# Fitting a minibinder to a Rhodospirillales solute-binding protein

This site poses a mixed chemical problem: nonpolar side chains lie beside charged groups and exposed backbone, so a binder must cover greasy surface while compensating polar groups for the water they lose. The target was a solute-binding protein family 3/N-terminal domain-containing protein from Rhodospirillales.

Target sequence, possibly a single domain: MFKALALVGAVTAGMAGVAQADPIKVGYVEFPPYSYTDNGKPAGSLIETLQKVAADQGIELAIESVPARRLMAALPLGELDLFLGVKTAKEFEGTTLASANPIDTVEMNAYALNEAPAVKVKEDLAGKAVIALNGFSLGGWRAWMEDPANKVTLVDARTTEQALALLEAGRAPVFIQWSKPVQTALAAKPMPALKTTSISSTPVYFVVSKKAPGAEALMAKLEAGFQKLKASGALK

Starting 83-residue minibinder: MYYFSKNFDEDEKEQIQKVLEYLEDLAEKNPKKFLKFVKSLDTDEDVLKYLRDFGMDDEIIKKHPDDLIKTLEDFFFGLMMGQ

Predicted structure:
């Protein structure tokens, strides 16, 4: 059992070299491209945003991948200090602070050529060919499409670039994917005929355990750093 | 609606669905009890033990243990990420 981390550092704040607080314990779930592990290191757009904000604010981080079930319990109990995700989980009521503004939005889209696809719910895909990537759950949409009862013909791709090429070649009328990999692919190879319908748009936040050392001050630093870096264009 | 491994047959889907429906109801109606329960699932073996104690057929648990663990993790992921 380890002792309270930041409190020891805070108690000695008047002494140089001893005033160092313990690192803020950050948990993330595997959710590429937003948060994931790359060659043993934390990666993804949410992780990059956090690392830049923490560097700006002088916050030391200890970042680990954890199963969602463990993160769900660890944050209210103070076993982890910080998480990047939704703020509305019932389990978080009264036990966490959430940032006032979202730090990103997790967007899933339907993509088609020339005309925005008429896809709002997964049932709109019944009877159609659909391009999707292997390895992406698409918020459960992939499993639904894989069920033969739903009559979807999946056209698998290994990369977002391949998926866009398949769409352009007419292999399916629609491609379903998270927005970030598509934005990256389009930056490298623009595709003016590509049209987009938003399927879901879920804001994500800094979520701090109320048991974190200096939880309110930590949140204030995170928010200040985020707003500063966003205003300067250092966050994309 | 819950998302199942393509490896599950209809019996497997039915049994895991009963577990997920119970957990979803528990999370909604009694979050503190749900949190205590989730805390008790420290290891993958704890998850499998819970499925046995809930009443899932041991033959099903032995057949696709990793798929069952992933199914529960996907459920918990959905709660944490709004998916």
């Amino acid at each position: 059992m380890f002792k309270a981390l930041a409190l020891v550092g805070a108690v000695t704040a008047g002494m140089a070299g001893v005033a160092q607080a313990d690192p803020i314990k950050v948990g993330y779930v595997e959710f590429p491209p937003y948060s994931y592990t790359d060659n043993g290191k934390p990666a993804g757009s949410l992780i990059e945003t956090l690392q830049k904000v923490a560097a700006d604010q002088g916050i030391e981080l200890a970042i680990e991948s954890v199963p969602a079930r463990r993160l769900m319990a660890a944050l209210p109990l103070g076993e982890l200090d910080l998480f990047l995700g939704v703020k509305t989980a019932k389990e978080f009521e009264g036990t966490t602070l959430a940032s006032a503004n979202p730090i990103d939005t997790v967007e899933m889209n339907a993509y088609a050529l020339n005309e925005a696809p008429a896809v709002k719910v997964k049932e709109d895909l019944a009877g159609k060919a659909v391009i999707a990537l292997n390895g992406f759950s698409l918020g459960g949409w992939r499993a639904w499409m894989e069920d033969p009862a739903n009559k979807v013909t999946l056209v698998d791709a290994r990369t977002t670039e391949q998926a866009l090429a398949l769409l352009e070649a007419g292999r399916a009328p629609v491609f379903i994917q998270w927005s970030k990999p598509v934005q990256t692919a389009l930056a490298a190879k623009p595709m003016p005929a590509l049209k987009t319908t938003s399927i879901s748009s879920t804001p994500v936040y800094f979520v701090v355990s109320k048991k974190a050392p200096g939880a309110e001050a930590l949140m204030a630093k995170l928010e200040a750093g985020f707003q500063k870096l966003k205003a300067s264009g250092a966050l994309k | 609606m819950y998302y199942f491994s393509k490896n599950f047959d209809e019996d497997e889907k039915e049994q895991i669905q009963k577990v997920l429906e119970y957990l979803e109801d528990l999370a909604e109606k009694n979050p503190k009890k749900f949190l205590k329960f989730v805390k008790s699932l420290d290891t993958d073996e704890d998850v499998l033990k819970y499925l046995r104690d809930f009443g899932m057929d041991d033959e099903i648990i032995k057949k696709h243990p990793d798929d069952l663990i992933k199914t529960l993790e996907d459920f918990f992921f959905g709660l944490m990420m709004g998916q």

Every structure and effect described here was predicted, and none was measured.

Initially, the binder's helix 5 laid Phe76, Phe77, Met80 and Met81 across a target surface that included Val29, Phe31, Met72 and Phe83. Helix 2 also covered target Met72, while binder Asp44 and Glu73 formed salt bridges with target Arg69. All replacements were made in the binder, each trial starting from the current lead, meaning the best design so far, and being compared with it.

## Trial 1: aspartate 44 to glutamine, glutamate 73 to tryptophan

This pair was predicted to impair binding and was dropped. Both salt bridges to target Arg69 disappeared. Trp73 rested against that arginine but lost the glutamate's hydrogen bond to the backbone of target Ala68. Removing acidic partners from a positive side chain was a plausible cost, though neither replacement was tested alone.

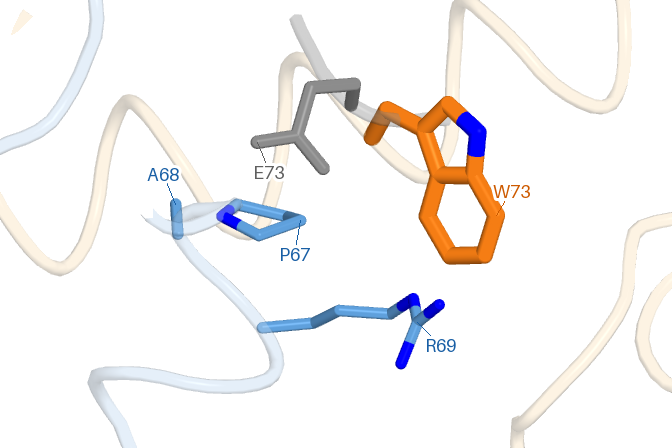
Glutamate 73 to tryptophan near target Pro67, Ala68 and Arg69, with the old side chain gray, the new one orange and target residues blue. Dashes in these pictures mark polar contacts in a single prediction; some don't hold up in repeat predictions, and the text doesn't count them.

## Trial 2: aspartate 44 to serine, phenylalanine 77 to leucine, glutamine 83 to arginine

The modelled interface deteriorated, so the starting design stayed. Ser44 only grazed target Arg69, without a salt bridge, and Arg83 found no steady partner where glutamine had met target Trp178. Leu77 preserved the contacts with target Val29 and Phe31, making the other replacements likelier causes.

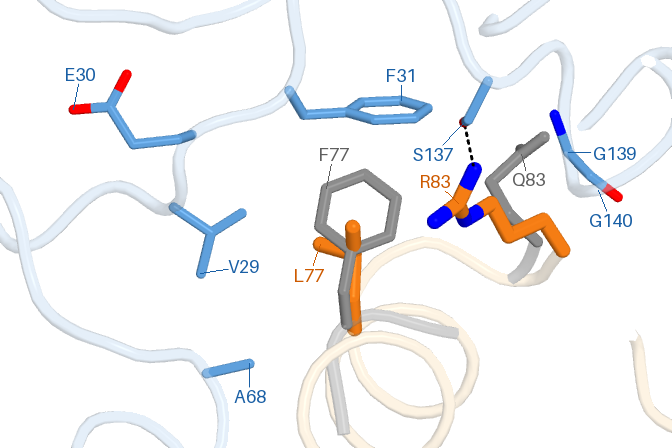
Phenylalanine 77 to leucine and glutamine 83 to arginine, with target Val29, Phe31 and Gly139.

## Trial 3: leucine 35 to methionine, phenylalanine 77 to tyrosine

These replacements were predicted to destabilize the complex and were not kept. Leu35 had covered target Met72, Ala73 and Pro76, and Phe77 had met target Val29 and Phe31. The variant could not be placed reliably, so any penalty for burying tyrosine's hydroxyl remained conjecture.

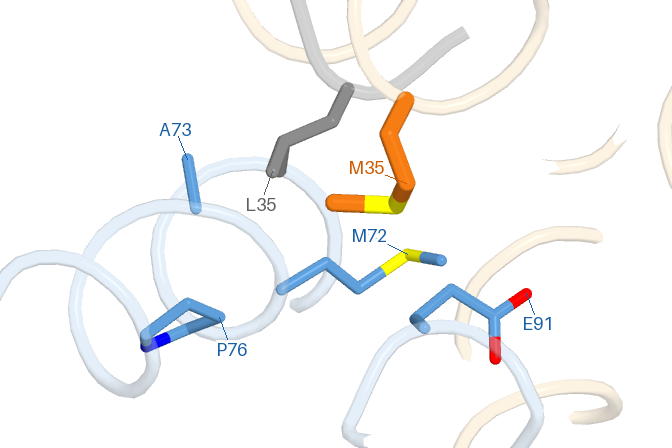
Leucine 35 to methionine beside target Met72, Ala73, Pro76 and Glu91.

## Trial 4: aspartate 42 to glutamate, leucine 79 to lysine

The modelled interface improved, and this became the current lead. Lys79 retained leucine's contact with target Met72 and added a salt bridge to target Glu91. Lysine's hydrocarbon stem and charged tip probably suited this boundary between nonpolar and acidic surface. The accompanying Glu42 only brushed target Arg69 and Arg70.

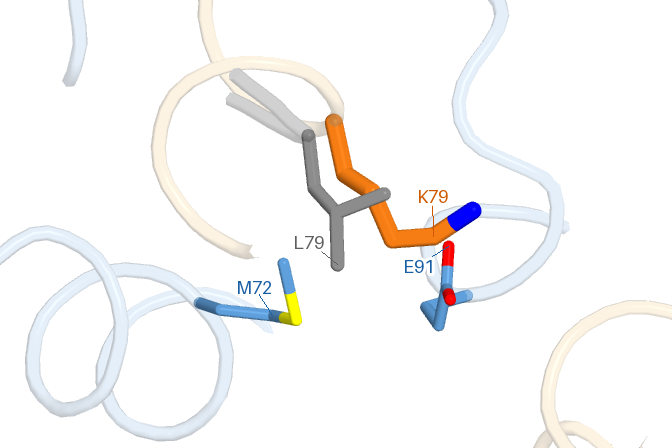
Leucine 79 to lysine with target Met72 and Glu91.

## Trial 5: isoleucine 69 to valine, aspartate 74 to glutamate, phenylalanine 77 to leucine

Predicted to be advantageous, this set was carried forward. Binder position 69 stayed off the interface, the longer Glu74 just reached target Ser137, and Leu77 still met target Val29 and Phe31. Elsewhere, binder Glu28 gained a backbone hydrogen bond to target Lys90. No single cause stood out, but the ring at position 77 appeared dispensable.

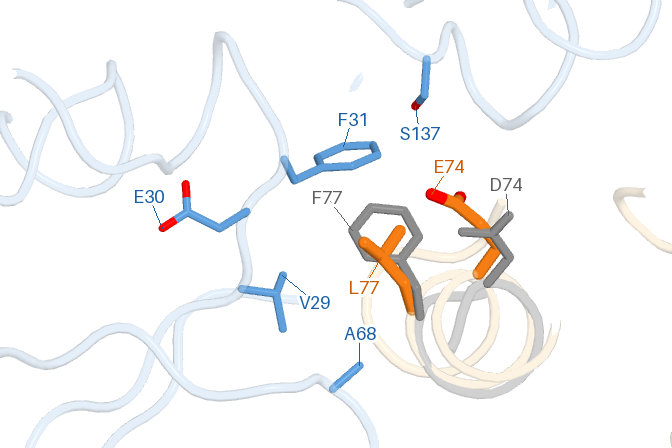
Phenylalanine 77 to leucine and aspartate 74 to glutamate, near target Val29, Phe31 and Ser137.

## Trial 6: aspartate 44 to arginine, phenylalanine 76 to serine

This combination was predicted to be severely damaging and was discarded. Arg44 replaced the salt bridge to target Arg69 with a like charge nearby. Ser76 still touched target Ala68, Arg69 and Met72, but offered much less nonpolar surface than phenylalanine. Repulsion and poorer burial could both have contributed.

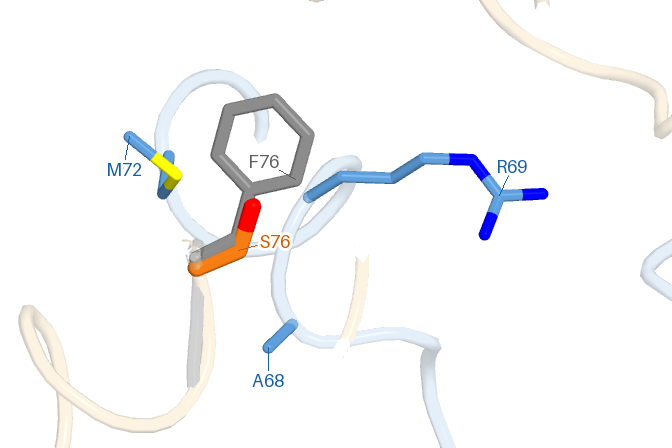
Phenylalanine 76 to serine beside target Ala68, Arg69 and Met72.

## Trial 7: leucine 35 to histidine, methionine 81 to tryptophan

The pair was predicted to destabilize the complex greatly, and the current lead stood. No dependable bound arrangement emerged. Met81 had fitted against target Val29, Phe31, Phe83 and Gly85, where a rigid indole may have been too bulky. Histidine also brought polarity where Leu35 had covered target Met72 and Pro76.

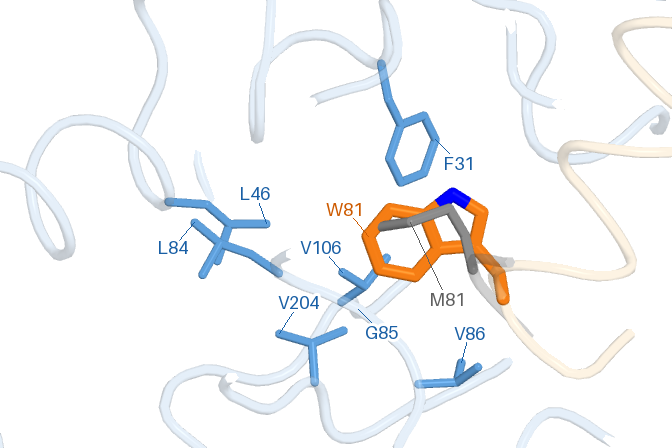
Methionine 81 to tryptophan among target Phe31, Leu84, Gly85 and Val86.

## Trial 8: phenylalanine 76 to leucine, methionine 80 to isoleucine

Together these were predicted to improve binding, and both were kept. Leu76 stayed against target Arg69 and Met72 but left Ala68. Ile80 picked up that alanine while preserving methionine's nonpolar contacts and its backbone hydrogen bond with target Val86. The branched side chains may have fitted better together, enough to offset losing binder Lys79's salt bridge.

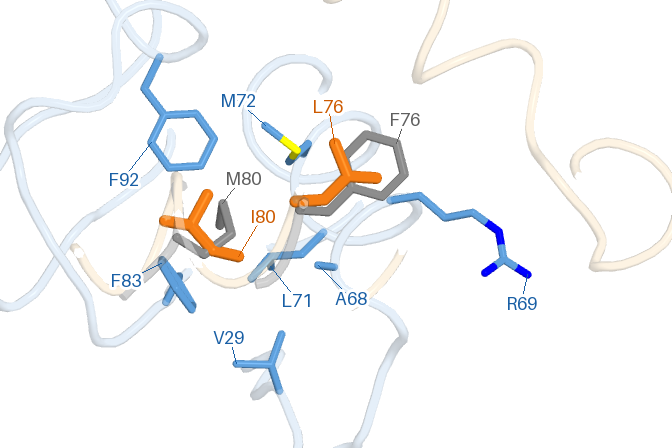
Phenylalanine 76 to leucine and methionine 80 to isoleucine, with target Ala68, Met72, Phe83 and Phe92.

## Trial 9: valine 38 to methionine, glutamate 42 to aspartate

These replacements were predicted to stabilize the complex and entered the current lead. Met38 kept valine's contact with target Arg69 but not Met72, and the restored Asp42 remained peripheral. Binder Lys39 gained a salt bridge to target Glu79, and binder Lys79 regained its bridge to target Glu91. The benefit may therefore have come indirectly from repositioning, despite some lost packing in helix 5.

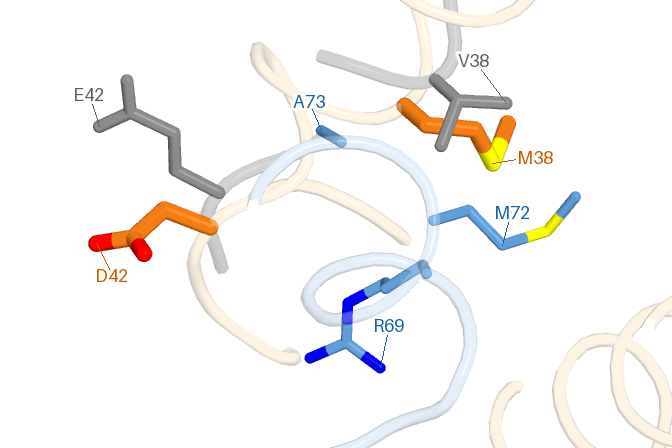
Valine 38 to methionine and glutamate 42 to aspartate, near target Arg69, Met72 and Ala73.

## Trial 10: lysine 6 to proline, alanine 27 to serine, aspartate 42 to glutamate

Predicted binding was essentially unchanged, so the current lead remained. In its loop, Pro6 kept lysine's contact with target Glu146 and added Ala143. Ser27 in helix 1 hydrogen-bonded to target Glu91, while Glu42 only skimmed target Arg69. The new hydrogen bond may merely have replaced one to water.

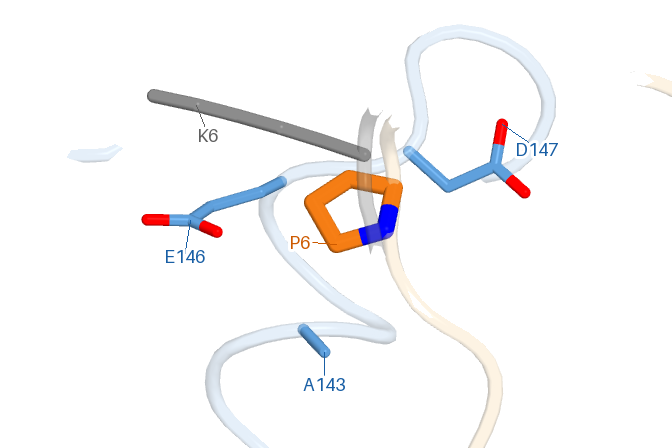
Lysine 6 to proline near target Ala143, Glu146 and Asp147.

## Trial 11: lysine 6 to proline, glycine 78 to lysine

This pair was predicted to be tolerated, without benefit, and was not adopted. Pro6 touched target Ala143, Glu146 and Asp147, while Lys78, like glycine, had no steady partner. Binder Gln83 gained hydrogen bonds to target Val106 and Ser200 but left Gly139. The extra contacts did not explain the flat result.

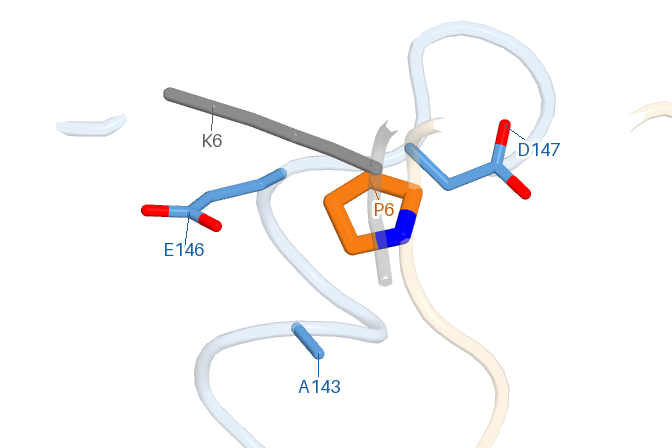
Lysine 6 to proline alongside target Ala143, Glu146 and Asp147.

## Trial 12: lysine 39 to valine, glutamate 73 to tyrosine

These changes were predicted to impair binding sharply and were rejected. The variant's placement was uncertain, leaving only the old contacts as clues. Valine could not reproduce Lys39's salt bridge to target Glu79, and tyrosine removed the carboxylate that had accepted a hydrogen bond from the backbone of target Ala68. Either loss might have mattered.

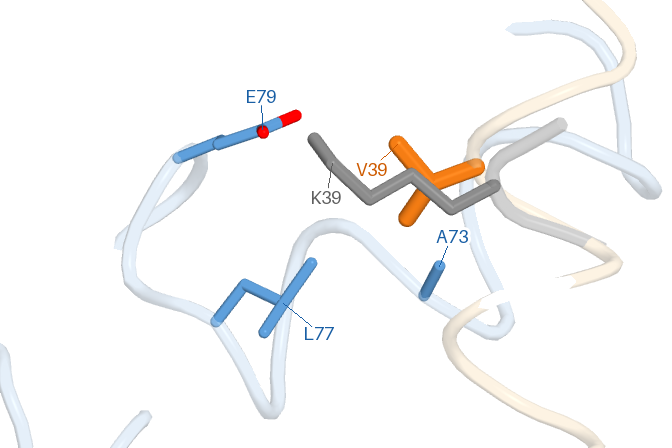
Lysine 39 to valine with target Ala73, Leu77 and Glu79.

## Trial 13: isoleucine 60 to threonine, proline 65 to lysine

The modelled interface neither improved nor deteriorated, and the current lead was retained. These positions, in helices 4 and 5, had no lasting target contact before or after, which probably accounted for their tolerance.

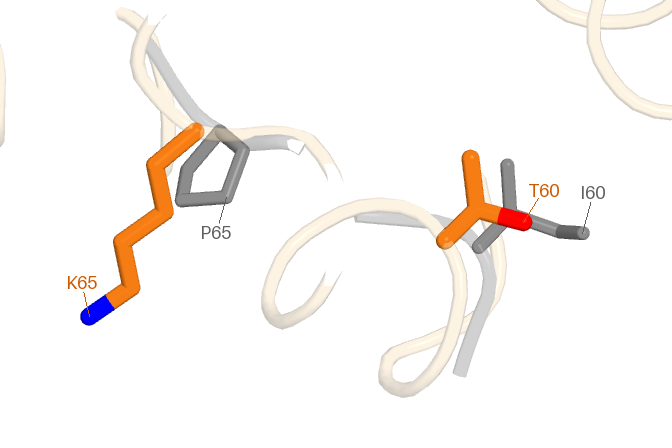
Isoleucine 60 to threonine and proline 65 to lysine, with no target residue close enough to draw.

## Trial 14: alanine 27 to serine, leucine 72 to isoleucine

The predicted effect was neutral, and neither replacement was kept. Ser27 lightly touched target Lys90 and Glu91, offering little beyond alanine's glancing contact. Binder position 72 stayed out of the interface with either side chain.

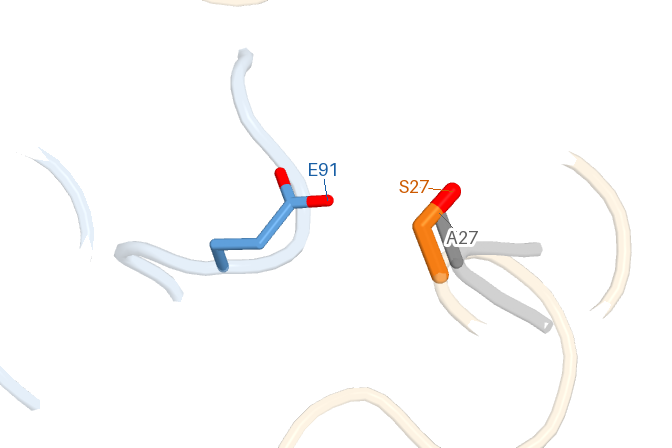
Alanine 27 to serine beside target Glu91.

## Trial 15: methionine 1 to glycine, alanine 27 to serine, aspartate 42 to glutamate

This set was predicted to be tolerated but no better, leaving the current lead in place. Gly1 grazed target Lys122 as methionine had, and Glu42 stayed marginal. Ser27 hydrogen-bonded to target Glu91, as in trial 10, again without evident reward.

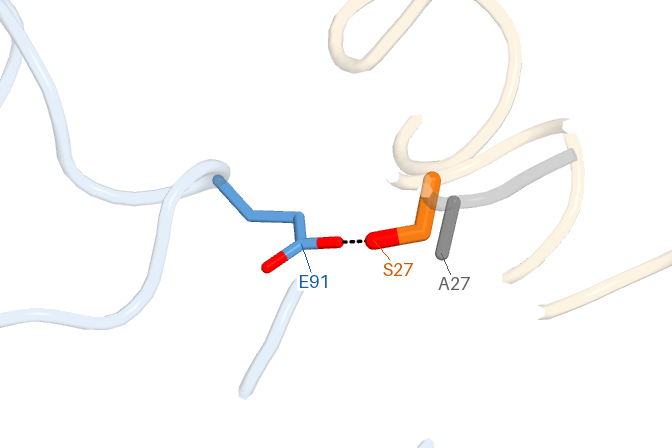
Alanine 27 to serine shown with target Glu91.

## Trial 16: lysine 6 to proline, glutamate 10 to lysine

Predicted binding held level, and the pair was not carried forward. Pro6 again added target Ala143 and Asp147 to the contact with Glu146. The charge reversal in helix 1 fell at a position lacking a steady target partner, which may be why it mattered little.

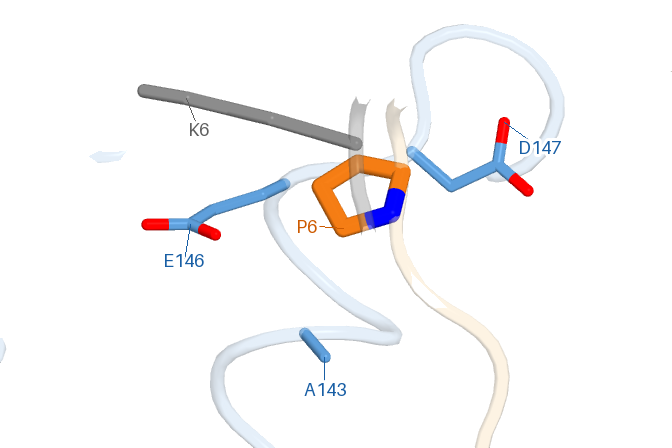
Lysine 6 to proline with target Ala143, Glu146 and Asp147.

## The final design

The best design came from trial 9, with a confidently modelled interface and a large predicted improvement over the start. It carried Met38, Val69, Glu74, Leu76, Leu77, Lys79 and Ile80, while position 42 had returned to aspartate.

Final sequence: MYYFSKNFDEDEKEQIQKVLEYLEDLAEKNPKKFLKFMKSLDTDEDVLKYLRDFGMDDEIIKKHPDDLVKTLEEFLLGKIMGQ

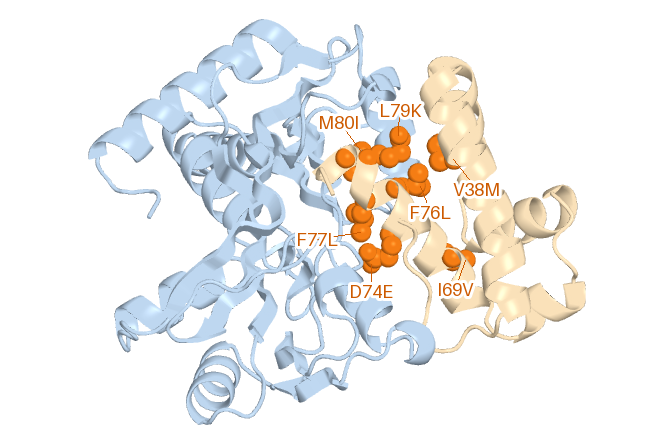
The final complex, with the target pale blue, the binder pale orange and side chains that differ from the start as orange spheres.

## What this target wants from a binder

The predictions favored an aliphatic face on helix 5: Leu76 against target Ala68, Arg69 and Met72, Leu77 against target Val29, Ile80 against target Phe83 and Phe92, and flexible Met81 beside target Phe31 and Gly85. Binder Phe34 and Leu35 completed the cover over target Met72.

Around that core, they favored complementary polar groups: binder Asp44 for target Arg69, binder Glu73 for the backbone of target Ala68, and binder Lys39 and Lys79 for target Glu79 and Glu91, respectively. Extra contacts from binder positions 6 and 27 brought no evident gain.

Because replacements always came in groups, blame for individual residues remained an inference. With that caution, the predictions argued against removing the binder's acids at 44 and 73 or its lysine at 39, replacing Leu35, shrinking position 76 to serine, or introducing tyrosine at 77 or tryptophan at 81.